Biochemist: The target is a bacterial DUF2958 domain-containing protein, with this sequence: MSRLLTEELSRSLPKLRAQERSEDPIVHAIFFFPLSDWKWFVTEGERNGNDVTFFGYVEGFEAELGHFTLSELGGVDIDGFKIERVEDFEPAPLQHCLELHSGRSRTSG

The starting antibody Fv, numbered sequentially along each chain, is: VH: EVQLVESGGGLVQPGGSLRLSCAASGFTFSDYNYHWVRQAPGKGLEWVAATFTEYDITTYADSVKGRFTISADTSKNTAYLQMNSLRAEDTAVYYCARSDISLIFLFDYWGQGTLVTVSS VL: DIQMTQSPSSLSASVGDRVTITCRASQSVFDYLAWYQQKPGKAPKLLIYSASRLESGVPSRFSGSRSGTDFTLTISSLQPEDFATYYCQQYYNYATFGQGTKVEIK

Predicted starting complex, target first:
Amino acid sequence: MSRLLTEELSRSLPKLRAQERSEDPIVHAIFFFPLSDWKWFVTEGERNGNDVTFFGYVEGFEAELGHFTLSELGGVDIDGFKIERVEDFEPAPLQHCLELHSGRSRTSG
Amino acid sequence: EVQLVESGGGLVQPGGSLRLSCAASGFTFSDYNYHWVRQAPGKGLEWVAATFTEYDITTYADSVKGRFTISADTSKNTAYLQMNSLRAEDTAVYYCARSDISLIFLFDYWGQGTLVTVSS
Amino acid sequence: DIQMTQSPSSLSASVGDRVTITCRASQSVFDYLAWYQQKPGKAPKLLIYSASRLESGVPSRFSGSRSGTDFTLTISSLQPEDFATYYCQQYYNYATFGQGTKVEIK
Repeated sequence: MSRLLTEELSRSLPKLRAQERSEDPIVHAIFFFPLSDWKWFVTEGERNGNDVTFFGYVEGFEAELGHFTLSELGGVDIDGFKIERVEDFEPAPLQHCLELHSGRSRTSG
Repeated sequence: EVQLVESGGGLVQPGGSLRLSCAASGFTFSDYNYHWVRQAPGKGLEWVAATFTEYDITTYADSVKGRFTISADTSKNTAYLQMNSLRAEDTAVYYCARSDISLIFLFDYWGQGTLVTVSS
Repeated sequence: DIQMTQSPSSLSASVGDRVTITCRASQSVFDYLAWYQQKPGKAPKLLIYSASRLESGVPSRFSGSRSGTDFTLTISSLQPEDFATYYCQQYYNYATFGQGTKVEIK
């Protein structure tokens, strides 16, 4: 069990590519960094050696689908601020999650 | 046009204080975090301090912690660096830099810098 | 702390040459790596972020790549305006810079 990958999430998370044909995949967890507006909408994941590789929608400066790892997210620590998991999250389609959790609409100056 | 304009540099004795200002224009101030990065004469770049203004959080390099205070005044579109207990090794050009709120240590724009000289 | 070791410290090259600058991180920084250009008396300018992504307005002769903790900035055909010092910088945890590479045009 970890702060980001709970036993519950580990059991329910589809393997990589399991939702690759879906236009609106189910999000199983949302990760965020408290000092930024970065969010990770996690749709899939599987163990890769001593690490876990996730797939999902990364919303930040540029919003895109991509891969990221448990070690990558778990290693961020700025004055004790770390990447966190949204608690009590219920799985839902990606578009629905973006409507509820995405507020970012920004033009670079 | 995006601008960051530093001011407040000068000659100061060891143990003295200076306050640097970074006036921002040409973009929405609250969309960015503000940093100070310094460069000693003929040397490389060293990050000094950051303010995560939307979150009201500041962080500092170990070399300046307890001596320097970064702040921002959104009503004036200005970031500040209060430098106390200055030492000879603080002599540098001090650059103000911004980072997008989502790319918190990536510096996409820099001011032209202000020189701080700490000498007896 | 994450240290960035950059090499070479300086190089001389002719207009049209391919130039390669390397940077090694003391631990994994994943793709959170930037390259900056600094001309004498001027502020640094962002060239590349996310290890290989070109900042808007940067000429396509600049490119970046990653192999593990080793990062490379390449200038495919050196131009007179590329005389500068180049810095790598990790932004995974805080910001730390390489020592810089001065590129001199022959």

Structural biologist: Every structure and every effect on binding here is predicted by computation, not measured.

Biochemist: Light Y94, in CDR-L3, lies against target I78 and hydrogen-bonds to D79, including its backbone. Would a Y94→R mutant lose grip on the target?

Structural biologist: No, its predicted grip stays about the same. Arginine forms a salt bridge with target D79 but gives up the tyrosine's contacts, which looks like an even trade. The starting design remains the running best.

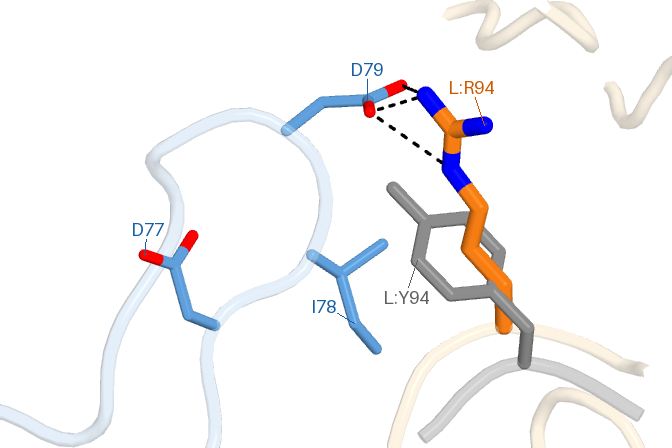
Light Y94→R beside target D77, I78 and D79, with the old side chain gray, the new one orange and the target's residues blue. These views use one predicted model apiece and draw its polar contacts as dashes; the text follows the consensus of the predictions, so the two can differ.

Biochemist: Heavy T59 hydrogen-bonds to target D79, and light F30 rests against target E72. Do heavy T59→N and light F30→R together strengthen or weaken the complex?

Structural biologist: They are predicted to weaken it greatly. The mutant has no reliable bound position, so I can't describe new contacts or say which substitution is responsible. Neither is kept.

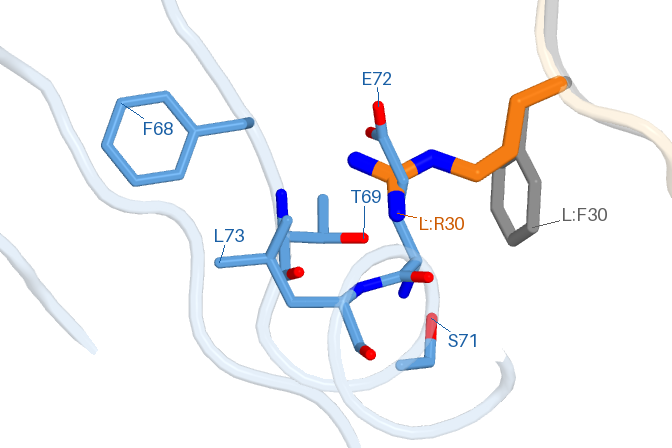
Light F30→R, with the mutant laid onto the earlier design's pose, near target T69, S71 and E72.

Biochemist: Heavy F105, in CDR-H3, contacts target I78. Light Y92 lies across target E72, G75 and V76 and hydrogen-bonds to the E72 backbone. Does heavy F105→S with light Y92→L render the binder less effective?

Structural biologist: Yes, far less effective in the prediction, and again its placement is uncertain. Removing both aromatic rings plausibly strips too much from this side of the interface, though the pair doesn't tell us each one's share.

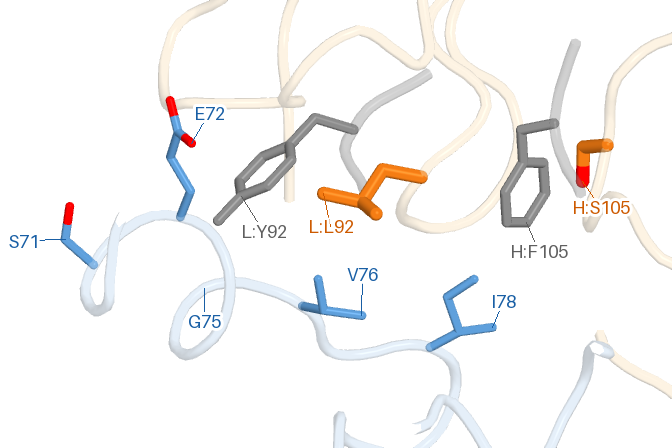
Light Y92→L and heavy F105→S with target S71, E72, G75, V76 and I78.

Biochemist: Light N93 hydrogen-bonds to the backbone of target G75 and D77. Which way does binding move with N93→R?

Structural biologist: Downward: predicted binding deteriorates. Arginine only grazes those residues, and a new salt bridge from heavy D31 to target R106 doesn't compensate. Asparagine's short amide probably fits the backbone there in a way a long side chain cannot, so it stays.

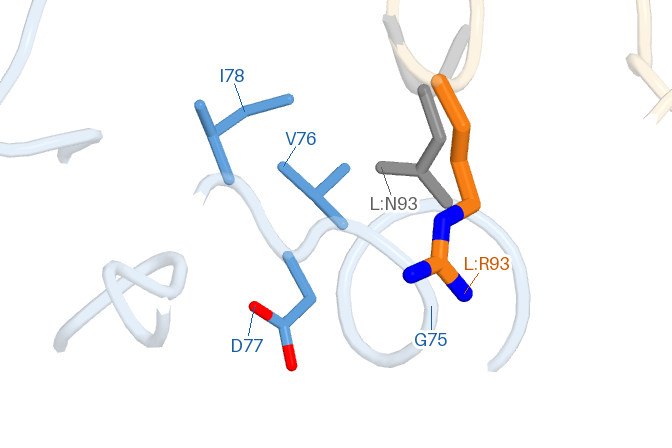
Light N93→R next to target G75, V76, D77 and I78.

Biochemist: Heavy Y55, in CDR-H2, sits against the target loop at P34, L35 and S36, with a hydrogen bond to the S36 backbone. Is Y55→R predicted to strengthen or weaken binding?

Structural biologist: Predicted to strengthen it. Arginine still lies along target L35 and S36, hydrogen-bonds to the backbone of P34 and S36, and adds a salt bridge with D37. Its long stem seems to replace much of the ring's packing while its charged tip finds an acidic partner. Elsewhere, light N93 settles against target V76 and I78, and light Y92 gains a hydrogen bond to the V76 backbone. This mutant becomes the running best.

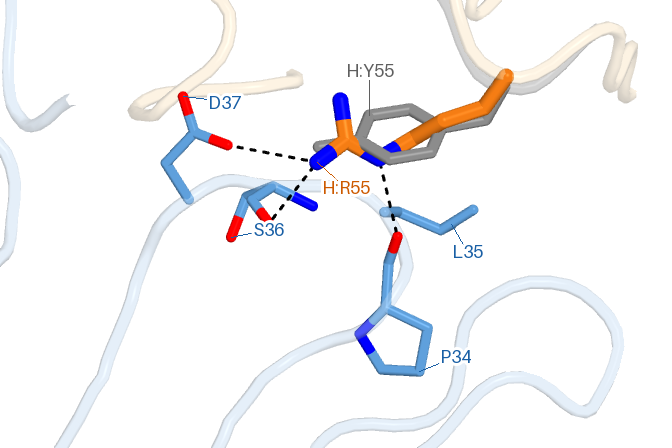
Heavy Y55→R alongside target P34, L35, S36 and D37.

Biochemist: Heavy I57 touches target L35 and F81, and light F30 meets target E72. If we added heavy I57→L and light F30→T, would the binder lose grip?

Structural biologist: Yes, its predicted grip would loosen sharply, with no dependable pose to inspect. Both mutants that replace light F30 fare badly, but each carries another substitution, so the ring's importance is only a suspicion.

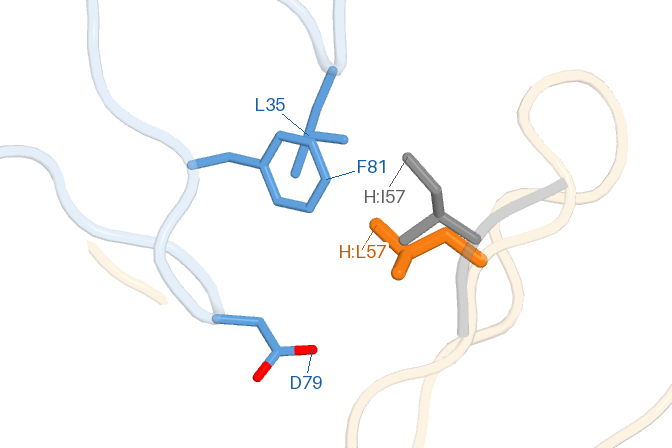
Heavy I57→L near target L35, D79 and F81.

Biochemist: Heavy S102, in CDR-H3, touches target W38 and hydrogen-bonds to it through its own backbone. Does S102→Y strengthen or weaken the complex?

Structural biologist: It strengthens the modelled complex. The backbone bond survives, while the ring nestles among target D37, W38, G60 and F61 and the tyrosine hydrogen-bonds to R104. Neighboring heavy I101 now meets target D37 and bonds to it backbone to backbone. Serine apparently left room that a large aromatic with a polar tip can fill. The running best now carries heavy R55 and Y102.

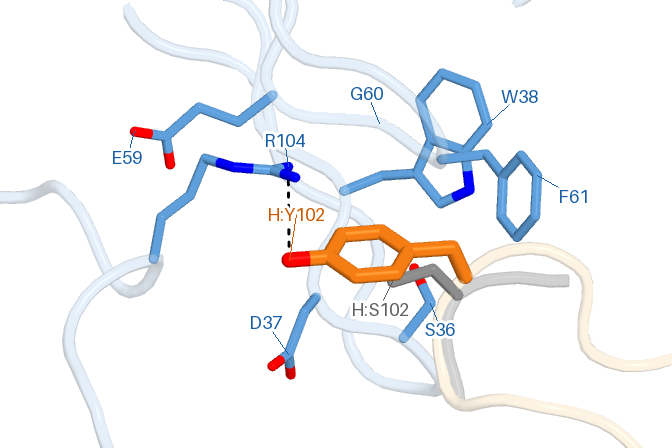
Heavy S102→Y among target D37, W38, G60, F61 and R104.

Biochemist: Heavy S30, in CDR-H1, has no lasting contact with the target. Does S30→T make the binder less effective?

Structural biologist: No, it is predicted to be about equally effective. Threonine makes no consistent contact either, so its extra methyl probably has nothing to act on. We keep serine.

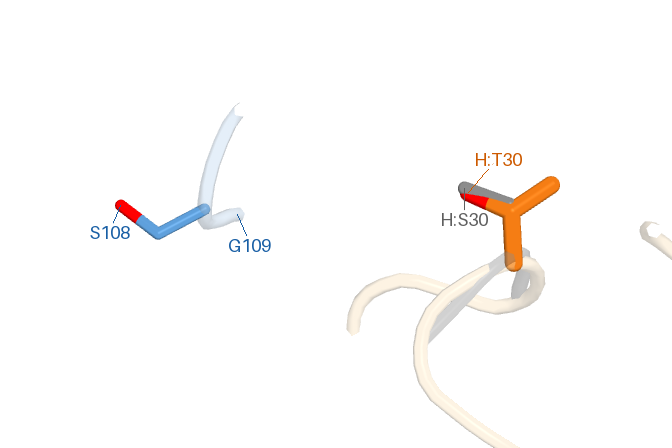
Heavy S30→T with target S108 and G109.

Biochemist: Heavy I57 contacts target L35 and F81. Light Y92 now both covers target E72, G75 and V76 and hydrogen-bonds to their backbone. In which direction does heavy I57→L with light Y92→F take binding?

Structural biologist: Steeply downward, by prediction. Both new side chains touch the same target residues as before, but phenylalanine has no hydroxyl, and the hydrogen bonds from light position 92 vanish. That is a plausible cause. However, heavy I57→L also appeared in an earlier poor mutant, so I can't clear it.

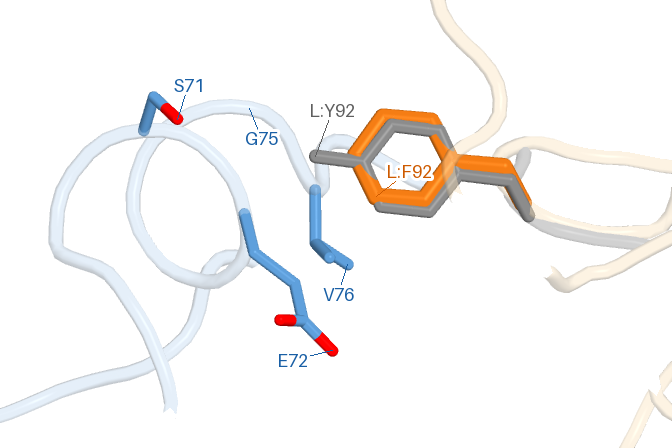
Light Y92→F against target S71, E72, G75 and V76.

Biochemist: Light R53, in CDR-L2, forms a salt bridge with target E62. Is R53→T predicted to strengthen or weaken binding?

Structural biologist: Neither; predicted binding stays about the same. Threonine loses the bridge and finds no stable replacement, suggesting that this charge pair contributes little, as is common for salt bridges exposed to water. The running best is unchanged.

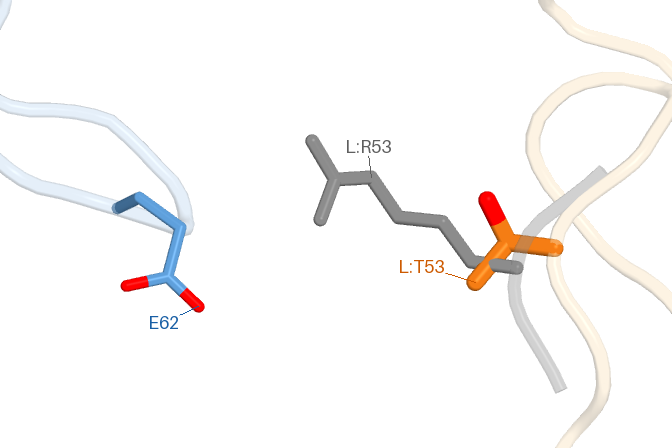
Light R53→T near target E62.

Biochemist: Back to heavy F105, which leans on target I78. Would the F105→D mutant lose grip?

Structural biologist: Yes, its computed grip would loosen a great deal. Aspartate hardly reaches target I78. Heavy T59 also loses its hydrogen bond to target D79, and light N93 comes away from V76 and I78. A small charged group is a poor partner for isoleucine, and the ring probably supports the surrounding contacts too. That fits the poor mutant containing heavy F105→S.

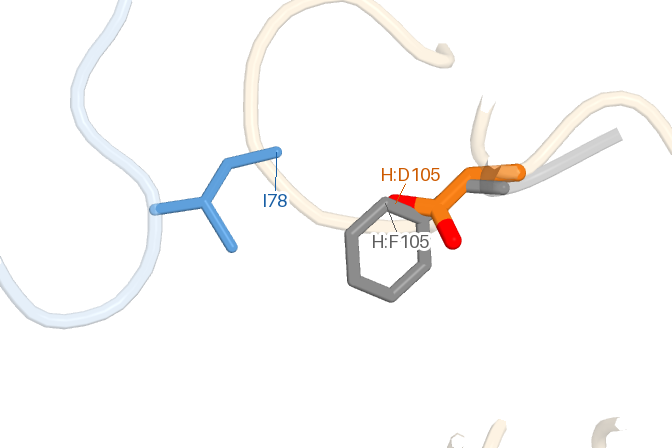
Heavy F105→D beside target I78.

Biochemist: Light Y92 has both packing and hydrogen bonds at target E72, G75 and V76. Does Y92→R alone strengthen or weaken the complex?

Structural biologist: It weakens it in the prediction. Arginine hydrogen-bonds to the backbone of target S71 and E72 and still touches G75 and V76, but loses the bonds to those last two and the packing against E72. A flexible chain seems only a partial substitute for tyrosine's ring and hydroxyl.

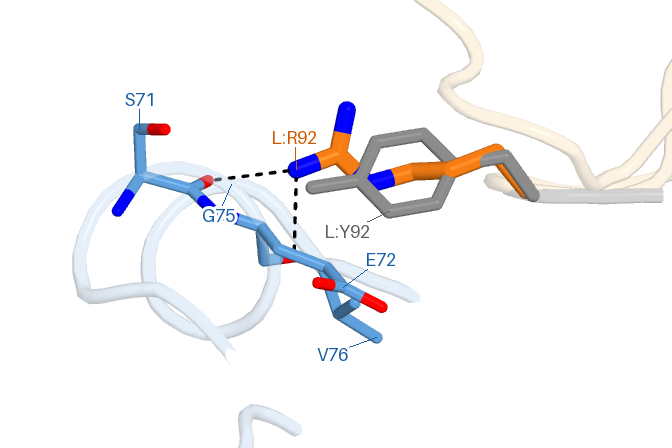
Light Y92→R with target S71, E72, G75 and V76.

Biochemist: Light N93 hydrogen-bonds to the backbone of target G75 and D77 and now also touches V76 and I78. Does N93→D render the binder less effective?

Structural biologist: Yes, less effective, as modelled. Only the bond to target D77 remains. Aspartate is nearly the same size, but its side chain cannot donate a hydrogen bond, and it brings negative charge near the target's acidic D77 and D79. Taken with the arginine result, this suggests the position prefers a compact, neutral amide.

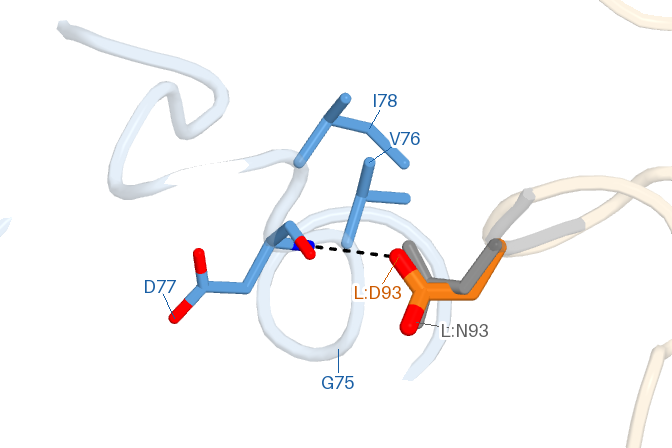
Light N93→D next to target G75, V76, D77 and I78.

Biochemist: What about an amide in place of light Y92, the ring spanning target E72, G75 and V76? Which way does binding go with Y92→N?

Structural biologist: Downward: predicted binding deteriorates severely. Asparagine merely brushes target V76, and light N93 loses its packing against V76 and I78. Polarity without reach appears insufficient. Of the residues tried here, only tyrosine combines a broad ring with a hydrogen-bonding tip, and it stays.

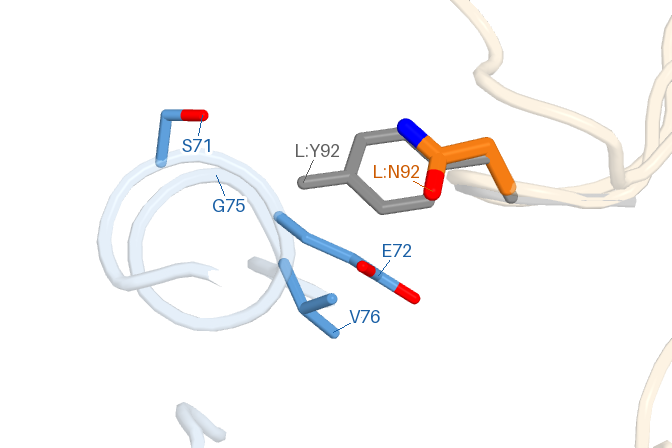
Light Y92→N near target S71, E72, G75 and V76.

Biochemist: Heavy T58, in CDR-H2, makes only glancing contact with target D79. Is T58→G predicted to strengthen or weaken binding?

Structural biologist: Predicted to weaken it. Glycine is just as marginal to target D79, and heavy R55 even gains packing against P34, so the contacts don't explain the loss. Glycine may make the backbone too flexible, but that is a guess. We keep threonine.

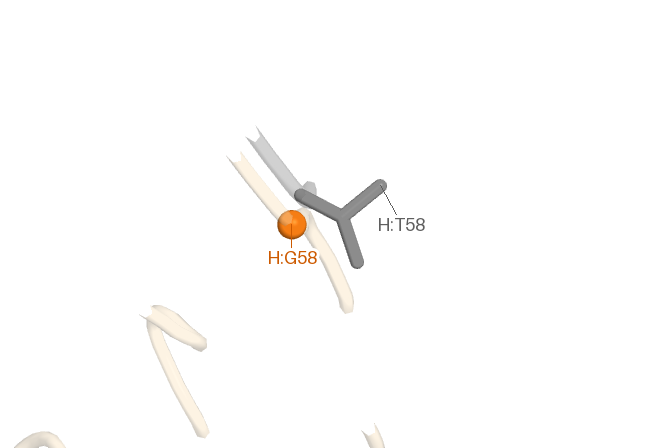
Heavy T58→G, with no target residue close enough to be drawn.

Biochemist: Heavy I57 sits against target L35 and F81, and heavy L103, in CDR-H3, against target F61. With I57→V and L103→F together, would the binder lose grip?

Structural biologist: No, its predicted grip would tighten. Valine keeps the contacts with target L35 and F81, while phenylalanine touches W38 as well as F61. A ring against those aromatics is an appealing explanation, but neither substitution appears alone, so the credit belongs to the pair. Both join the running best.

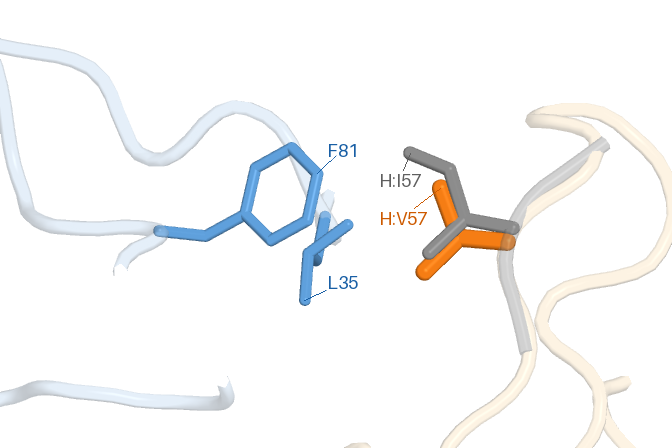
Heavy I57→V beside target L35 and F81.

Biochemist: Which design is best overall?

Structural biologist: That one, carrying heavy Y55→R, I57→V, S102→Y and L103→F with the light chain unchanged. Its interface is confidently modelled, and it is predicted to bind far better than the start. Its sequence is: VH: EVQLVESGGGLVQPGGSLRLSCAASGFTFSDYNYHWVRQAPGKGLEWVAATFTERDVTTYADSVKGRFTISADTSKNTAYLQMNSLRAEDTAVYYCARSDIYFIFLFDYWGQGTLVTVSS VL: DIQMTQSPSSLSASVGDRVTITCRASQSVFDYLAWYQQKPGKAPKLLIYSASRLESGVPSRFSGSRSGTDFTLTISSLQPEDFATYYCQQYYNYATFGQGTKVEIK

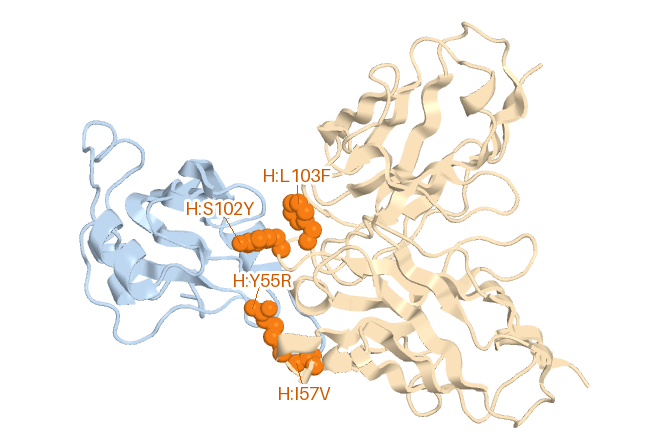
The whole final complex, with the target pale blue, the binder pale orange and the side chains that differ from the start shown as orange spheres.

Biochemist: So what does this target want from a binder?

Structural biologist: The predictions favor aromatic bulk from CDR-H3 around target W38 and F61, with tyrosine at heavy 102 also reaching target R104. They favor arginine at heavy 55, where it can bond to the backbone of the target's P34–S36 loop and pair with D37. Valine at heavy 57, against target L35 and F81, and phenylalanine at heavy 103 are supported as a pair.

On the other side of the interface, they favor keeping heavy F105 against target I78, light Y92 along the stretch from target S71 to V76, and light N93 at the backbone of target G75 and D77. Heavy S30, light R53 and light Y94 each tolerate the replacement tried.

They argue against shrinking the rings at heavy 105 or light 92, putting a charge at light 93, or placing glycine at heavy 58. Leucine at heavy 57, asparagine at heavy 59 and replacements for light F30 deserve caution, though they appear only in combinations. Although the target is acidic, adding arginine is not enough by itself: it improves predicted binding only where it also preserves the existing backbone bonds and most of the packing.